The target was the archaeal small ribosomal subunit protein eS17: MGRIKQASLKRVANDLMENYGGEFTTDFDTDKFKVQEHTDVRSKKIRNRIAGYIVKVTRNKEAEERKEQESLIESSDSKPTDMEQE

The starting binder was a nanobody (VHH) of 119 residues: QVKLQESGGGLVQPGESLTLSCAVSVRDFIPNYMGWYRQAPGKQREMVASINRNGNPIYLDSVKGRFTVSRDNTKNTVKLQMNSLKPEDTAIYYCNALWISDDDIYTYWGQGTQVTVSS

This is the structural model for those sequences.
């Protein structure tokens, strides 16, 4: 039951992030407002659920990017070279 | 009752084009989203293209630049223009429509239309 609704929330959220992704942040209140601005969704409950998912995805994306940067730094530690090799 | 009917599938050669069409038999409600999913044998169903009520689309990365989704809210139809078709595009293509109500999100599916791109 909830998985079907979650997939639908993901679809709406992914549309918003693809078309307006630069406007979304990790701040729930900001993202709620942006969802309201860019959709004709009248339900506050549904808007809040969409915004919550966007916050979650944005936080996960930032964490993955930081993890990737840390991995690249660890790999480069085995070479006594400066940043110019990048 | 909401009913979705796909048309336009078929067998084509690599590099050729097809246009899929889907008509939504609905009362007076325009779907918030319409789109196309596909499922090849032995694979999971994946979203190919989605288009919101304002005409803003999103696409699966592997079809960007080749496929174009469009909708006509007056006729309640969605179309998928598929250009430069490849054998990996072979699948059953499903029309999909999504409504957002005060309480819930409702999703409806068509029966599917076969697209086969010969290898």
């Amino acid at each position: 039951m909830g998985r079907i609704k979650q997939a639908s929330l993901k679809r709406v959220a992914n549309d918003l992030m693809e078309n307006y992704g630069g406007e979304f942040t990790t701040d729930f209140d900001t993202d709620k407002f942006k969802v309201q601005e860019h959709t004709d969704v009248r339900s506050k409950k549904i808007r809040n659920r969409i915004a919550g998912y966007i916050v979650k995805v944005t936080r996960n994306k930032e964490a993955e990017e930081r993890k990737e940067q840390e991995s690249l730094i660890e790999s480069s530690d085995s070479k006594p070279t400066d940043m110019e090799q990048e | 009752q909401v009913k979705l009917q796909e048309s336009g599938g078929g067998l084509v050669q690599p590099g050729e084009s097809l246009t899929l069409s889907c008509a939504v038999s609905v009362r007076d409600f325009i779907p918030n989203y319409m789109g196309w999913y596909r499922q090849a044998p032995g694979k999971q169903r994946e979203m190919v293209a989605s288009i919101n009520r304002n005409g803003n689309p999103i696409y699966l990365d592997s079809v960007k630049g080749r496929f174009t989704v469009s909708r006509d809210n007056t006729k309640n139809t969605v179309k998928l223009q598929m250009n430069s078709l490849k054998p990996e595009d072979t699948a059953i293509y499903y029309c999909n429509a999504l409504w957002i109500s005060d309480d819930d999100i409702y999703t409806y599916w068509g029966q599917g239309t076969q697209v086969t791109v010969s290898s």

The site combined a helical stretch of the target, from Ser8 to Tyr20, with its N-terminal residues and a second patch running from the loop at Thr39 to the helix bearing Lys45 and Ile46. Residues are numbered sequentially along each chain, not by an antibody scheme. Nothing was measured in the laboratory: every structure and every outcome came from computational prediction. Each trial was compared with the parent, meaning the best design up to that point, and all mutations were in the binder.

## Trial 1: positions 96 and 101

CDR3 received arginine in place of Asn96 and glycine in place of Ser101. Asn96 had hydrogen-bonded to the target's Arg11, while Ser101 had only grazed the target's Ile46. Given these mutations, the variant was expected to fall short of the parent in binding. No reliable pose emerged. An arginine facing Arg11 would plausibly be repelled, but the trial did not separate the two changes.

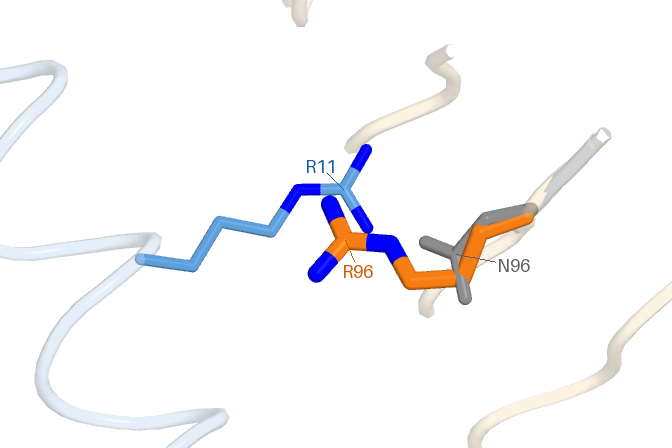
Arginine in place of Asn96, laid onto the parent's pose near the target's Arg11, with the old side chain gray, the new one orange and target residues blue. In every panel, a dashed line is a polar contact in that particular model; the text follows the consensus of the predictions, so the two can differ.

## Trial 2: position 53

The mutation was tyrosine in place of Arg53, a CDR2 residue that lightly touched the target's Asp40. Following this change, the binder was predicted to hold the target about as tightly as the parent. Its pose was uncertain, so the tie said little about how tyrosine fitted, and the parent was kept.

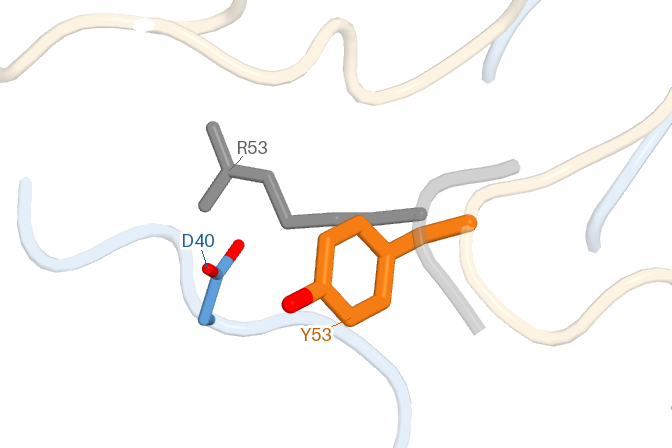
Tyrosine in place of Arg53, with the target's Asp40.

## Trial 3: positions 33 and 105

This variant had histidine in place of Tyr33 in CDR1 and valine in place of Ile105 in CDR3. Tyr33 had rested against the target's Val12 and Asp15, and Ile105 against its Ser8, Leu9 and Ile46. Where both mutations were made, predicted affinity slipped. The model could not place the binder with confidence. Both replacements were smaller, so lost packing at either position was a possible cause.

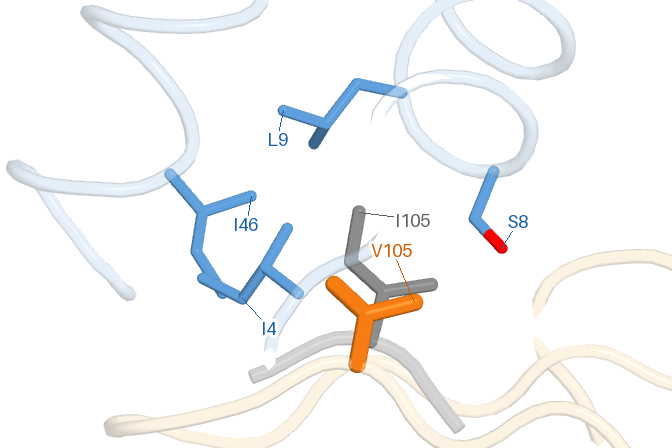
Valine in place of Ile105, with the target's Ile4, Ser8, Leu9 and Ile46.

## Trial 4: position 105

Valine in place of Ile105 was then tested alone, shortening the side chain that lay against the target's Ser8, Leu9 and Ile46. Introducing it lowered the computed affinity, again without a dependable pose. Valine probably gave up some packing and offered nothing in exchange. It could have accounted for the previous loss, which left the effect of histidine unknown.

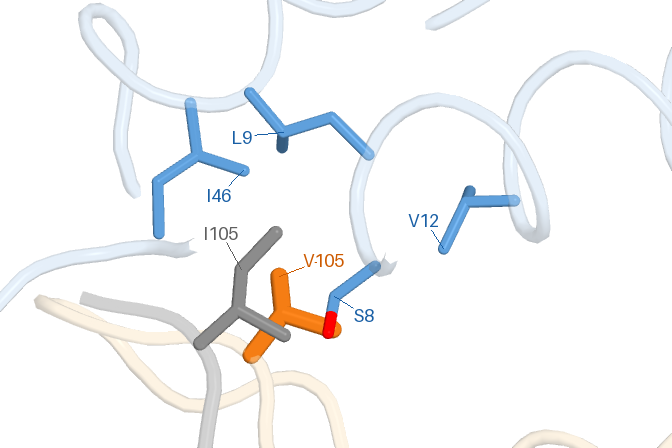
Valine in place of Ile105, with the target's Ser8, Leu9, Val12 and Ile46.

## Trial 5: positions 96 and 105

The mutations were glutamate in place of Asn96, the hydrogen-bond partner of the target's Arg11, and threonine in place of Ile105, the neighbor of its Ser8, Leu9 and Ile46. This variant was predicted to be a better binder, and it became the parent.

Glu96 formed a salt bridge with Arg11. Thr105 packed against and hydrogen-bonded to Ser8, bonded to the backbone of the target's Lys5, and paired its own backbone with that of the target's Arg3. Elsewhere, the binder's Tyr33 and Met47 gained contact with Arg11 and its Asp104 with Arg3, while its Leu98 and Ile100 left the target's Val12. Threonine is about the size of valine but carries a hydroxyl, which may have suited this polar spot. The new charge pair was an equally plausible cause, and neither mutation could be credited alone.

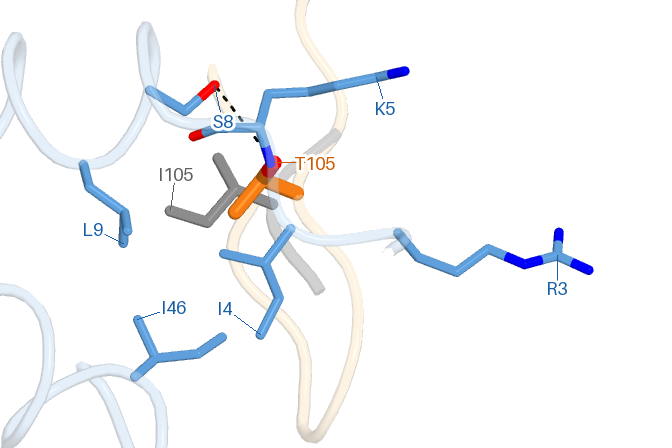
Threonine in place of Ile105, with the target's Arg3, Ile4, Lys5, Ser8, Leu9 and Ile46.

## Trial 6: position 58

CDR2 received valine in place of Ile58, which had leaned on the target's Asp15 and Glu18. The binder bearing valine outperformed the parent in the prediction and was carried forward. Val58 touched the same residues, so the contacts did not explain the gain. A smaller nonpolar group may simply have sat more easily beside these acidic side chains.

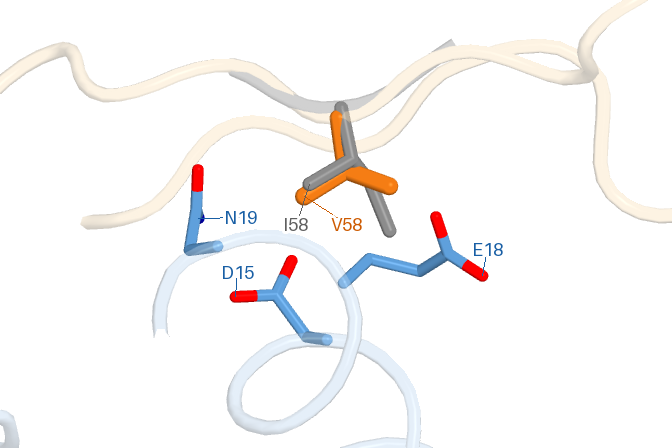
Valine in place of Ile58, with the target's Asp15, Glu18 and Asn19.

## Trial 7: position 107

The mutation was glutamate in place of Thr107, a CDR3 residue hydrogen-bonded to the target's Ser8. Given glutamate, the variant was expected to bind less well than the parent. Glu107 only brushed Ser8, and the backbone hydrogen bond between the binder's Met34 and the target's Arg11 also disappeared. The longer side chain probably could not reproduce the close bond made by threonine's hydroxyl.

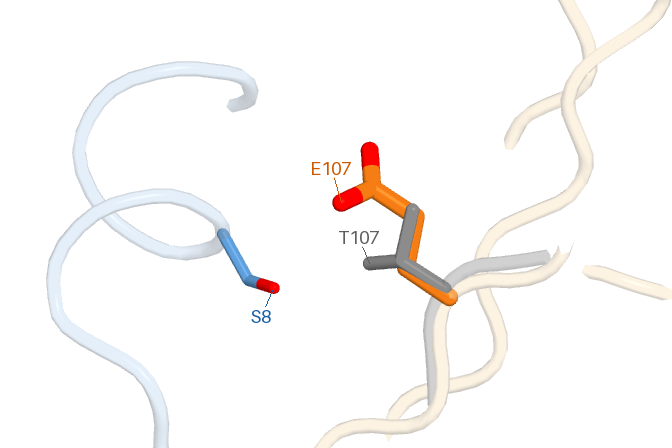
Glutamate in place of Thr107, with the target's Ser8.

## Trial 8: positions 53 and 102

This variant carried leucine in place of Arg53 and asparagine in place of Asp102. In the current parent, Arg53 packed against the target's Asp40 and formed a salt bridge with it, while Asp102 in CDR3 had a backbone hydrogen bond to the target's Ser43. Following these mutations, the binder was predicted to bind far less tightly, and no trustworthy pose was found. Leucine could not keep the salt bridge, and asparagine removed a negative charge near a basic stretch of the target. Either might have mattered.

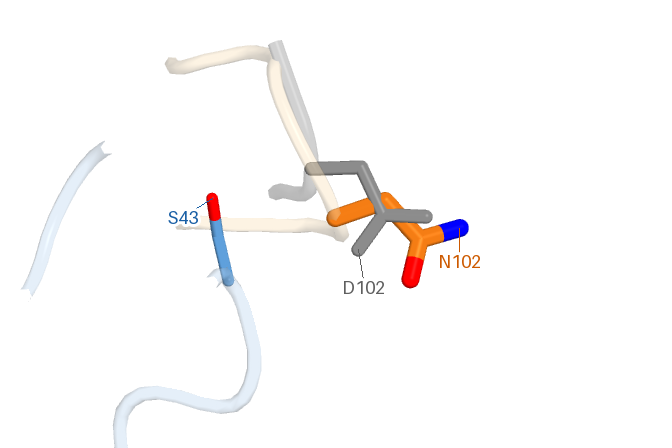
Asparagine in place of Asp102, with the target's Ser43.

## Trial 9: position 54

The mutation was arginine in place of Asn54, a CDR2 residue with no consistent target contact. Where it was made, modelled affinity fell. Arg54 skimmed the target from Glu37 to Asp40 without forming a salt bridge. Nearby acidic residues were apparently not enough to repay burying or restraining a long, charged side chain, though such faint contacts left the cause unclear.

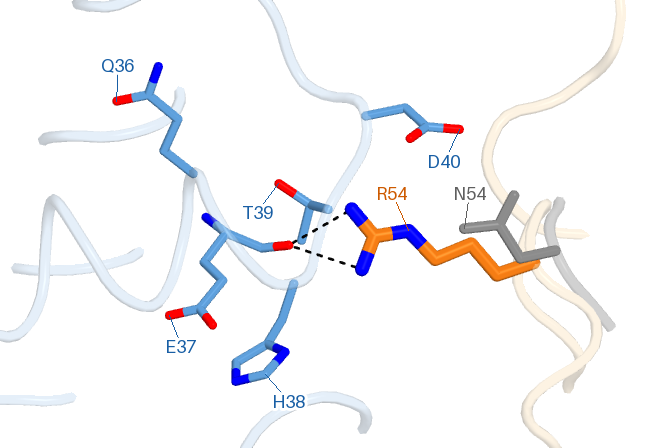
Arginine in place of Asn54, with the target's Gln36, Glu37, His38, Thr39 and Asp40.

## Trial 10: position 101

CDR3 received aspartate in place of Ser101, which made only glancing contact with the target's Ser43 and Ile46. Introducing aspartate sharply lowered the predicted affinity and left the pose unresolved. It lengthened the acidic run of the binder's Asp102, Asp103 and Asp104, so repulsion within the loop may have disturbed its shape.

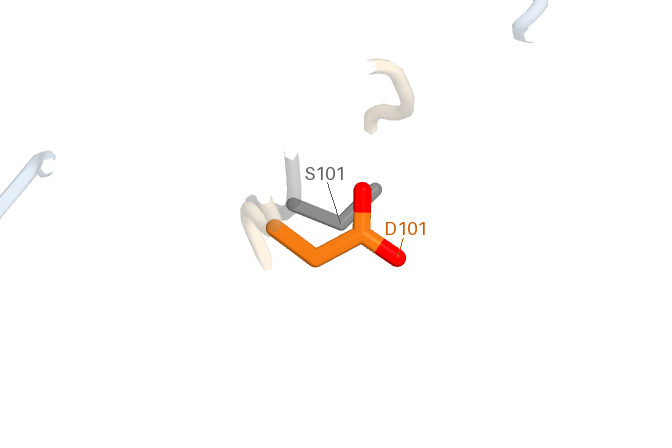
Aspartate in place of Ser101, with no target residue near enough to be drawn.

## Trial 11: position 101

The same position next took glycine in place of Ser101, removing the side chain from a residue that grazed the target's Ser43 and Ile46. This variant was computed to be a better binder and became the new parent. Gly101 kept the same faint contacts, so the benefit may have come from backbone freedom, since glycine allows turns that serine and aspartate make less easily. The result also cast suspicion on Arg96 in trial 1, although the parent had changed since then.

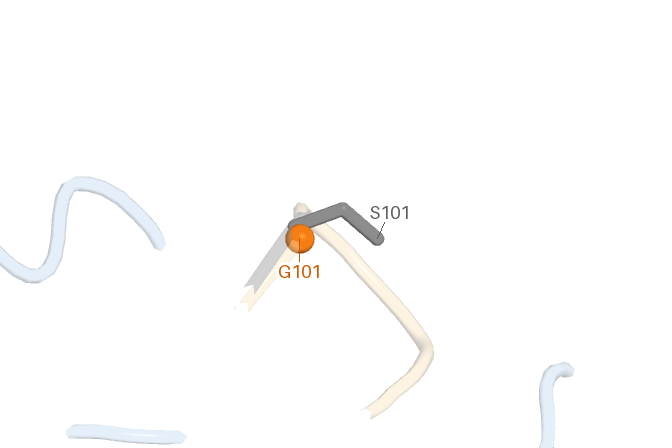
Glycine in place of Ser101, with no target residue close enough to appear.

## Trial 12: position 50

The mutation was tyrosine in place of Ser50, a CDR2 residue hydrogen-bonded to the target's Arg11 and Asp15. In the prediction, the binder bearing tyrosine greatly underperformed the parent.

Tyr50 lay against Arg11 and bonded to its backbone, but no longer bonded to Asp15. The binder's Tyr33 and Asn52 picked up hydrogen bonds to Asp15, and its Tyr37 one to Arg11. Meanwhile Met34 lost its backbone bond to Arg11, and Asp104 left the target's Arg3. The ring probably forced a rearrangement at the center of the interface that the new bonds could not offset.

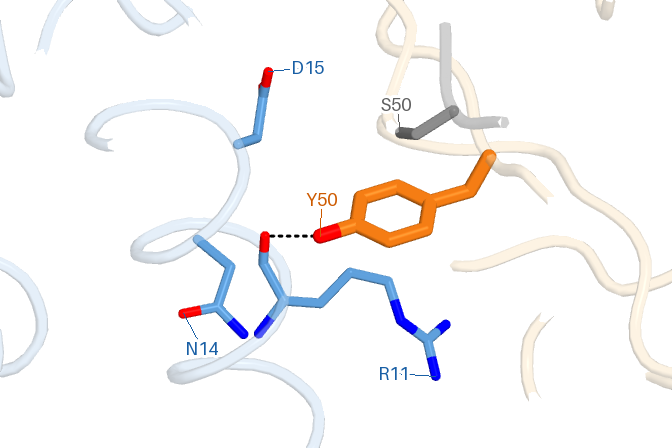
Tyrosine in place of Ser50, with the target's Arg11, Asn14 and Asp15.

## Trial 13: positions 53 and 107

This variant had lysine in place of Arg53, the salt-bridge partner of the target's Asp40, and isoleucine in place of Thr107, which bonded to its Ser8. Given both mutations, it was expected to fall far short of the parent. No convincing pose was obtained. Lysine kept the charge with a different geometry, whereas isoleucine removed the hydroxyl altogether. The latter fitted the loss in trial 7, but neither change was isolated.

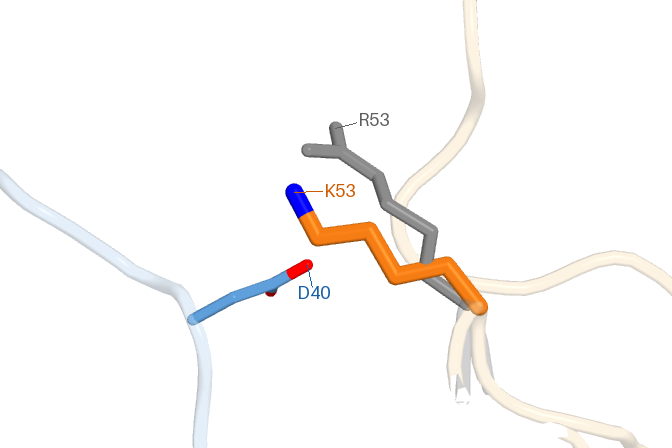
Lysine in place of Arg53, laid onto the parent's pose beside the target's Asp40.

## Trial 14: positions 50 and 104

Tyrosine in place of Ser50 was combined with glutamate in place of Asp104. Ser50 had bonded to the target's Arg11 and Asp15, and Asp104 in CDR3 had rested against its Arg3. Following these mutations, the binder was predicted to hold the target much less tightly. Tyr50 sat against Arg11 as in trial 12, the Met34 bond was again lost, and Glu104 touched the target's Gly2. The resemblance suggested that tyrosine was mainly responsible.

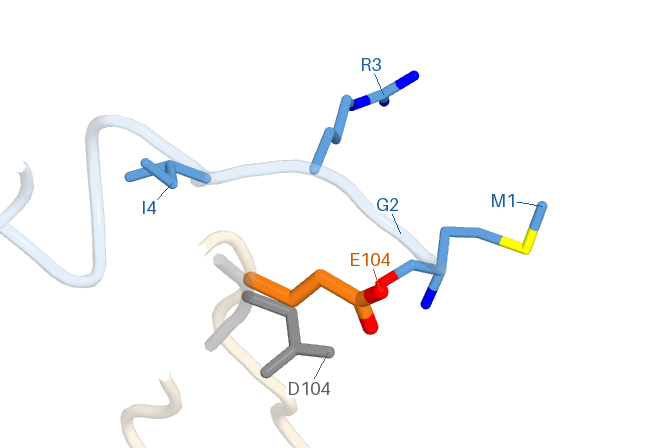
Glutamate in place of Asp104, with the target's Met1, Gly2, Arg3 and Ile4.

## Trial 15: position 104

Glutamate in place of Asp104 was tested alone, lengthening the side chain beside the target's Arg3. Where only this mutation was made, predicted affinity was roughly preserved, and the parent stayed. Glu104 kept the contact and added a salt bridge to Arg3, and the binder's Glu96 gained packing against the target's Arg11. A charge pair near a chain end is probably exposed to water, which could explain why it added so little.

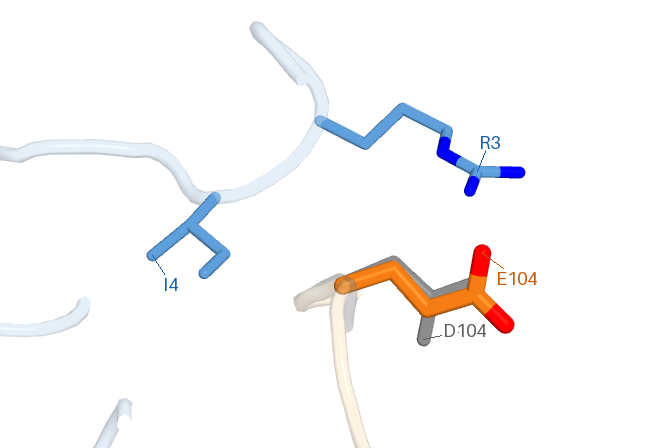
Glutamate in place of Asp104, with the target's Arg3 and Ile4.

## Trial 16: positions 50 and 102

The mutations were tyrosine in place of Ser50, which bonded to the target's Arg11 and Asp15, and tryptophan in place of Asp102, which had a backbone bond to its Ser43. Introducing them greatly lowered the computed affinity, and the binder found no settled pose. Tyr50 had already caused a large predicted loss alone, so little could be concluded about tryptophan.

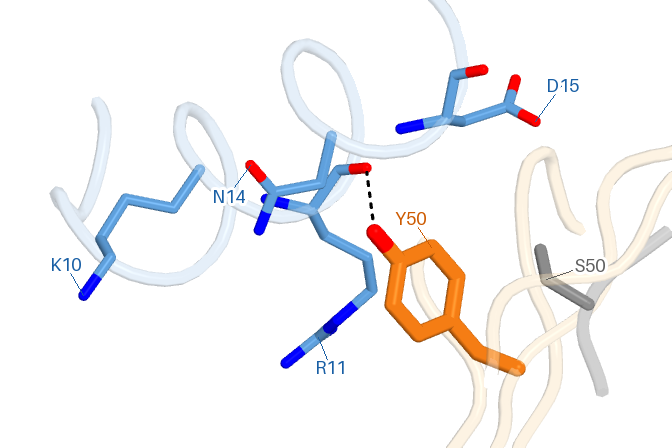
Tyrosine in place of Ser50, with the target's Lys10, Arg11, Asn14 and Asp15.

## Trial 17: position 33

CDR1 received lysine in place of Tyr33, whose ring lay against the target's Arg11, Val12 and Asp15. This variant was predicted to be a far worse binder than the parent, with no credible pose. Lysine might have paired with Asp15, but it probably lost the ring's broad packing while bringing a positive charge close to Arg11.

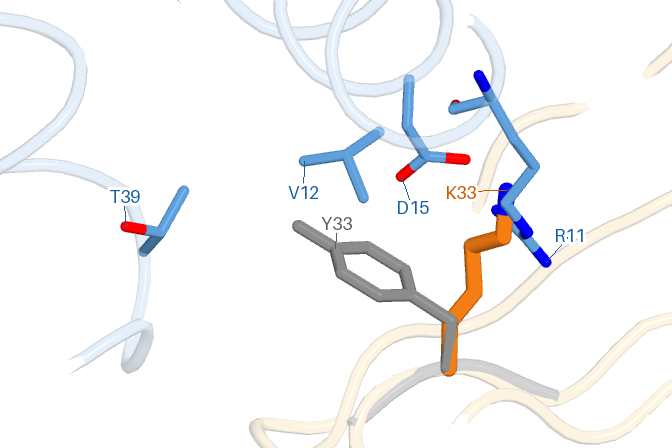
Lysine in place of Tyr33, laid onto the parent's pose with the target's Arg11, Val12, Asp15 and Thr39.

## The final design

The best design was the one from trial 11: QVKLQESGGGLVQPGESLTLSCAVSVRDFIPNYMGWYRQAPGKQREMVASINRNGNPVYLDSVKGRFTVSRDNTKNTVKLQMNSLKPEDTAIYYCEALWIGDDDTYTYWGQGTQVTVSS

It carried valine in place of Ile58, glutamate in place of Asn96, glycine in place of Ser101 and threonine in place of Ile105. It was predicted to bind far better than the starting nanobody, although its interface was modelled with only moderate confidence.

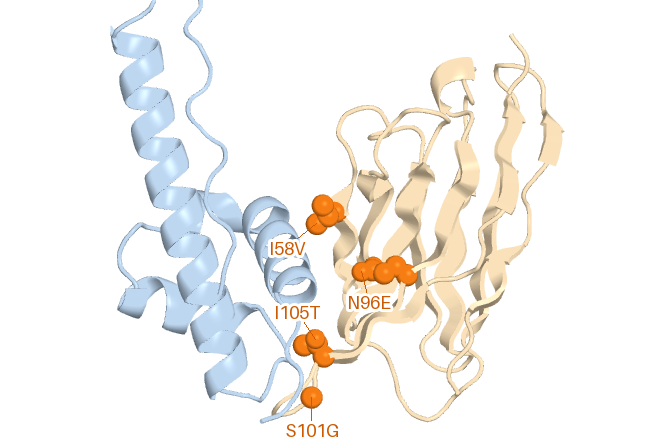
The whole final complex, with the target pale blue, the binder pale orange and the side chains that differ from the start as orange spheres.

## What the target wanted

The predictions favored a binder organized around the target's Arg11, with an acidic side chain at binder position 96, tyrosine at 33, a small serine at 50 that also reached Asp15, and the backbone bond from Met34. At the target's Ser8 and N-terminal residues, they favored short hydroxyl-bearing side chains at 105 and 107, though Thr105 was only tested together with Glu96. Valine was preferred at binder position 58 and glycine at 101, while either acidic residue served at 104. The binder's Arg53 and Asp102 held the target's Asp40 and Ser43, but their individual importance remained unsettled.

The predictions disfavored a bulky ring at binder position 50, lysine at 33, arginine at 54, aspartate at 101, valine at 105, glutamate at 107 and probably a positive charge at 96. Extra hydrogen bonds or salt bridges did not by themselves improve predicted binding, and the favored changes were compact ones that left the contacts around Arg11 and Ser8 in place.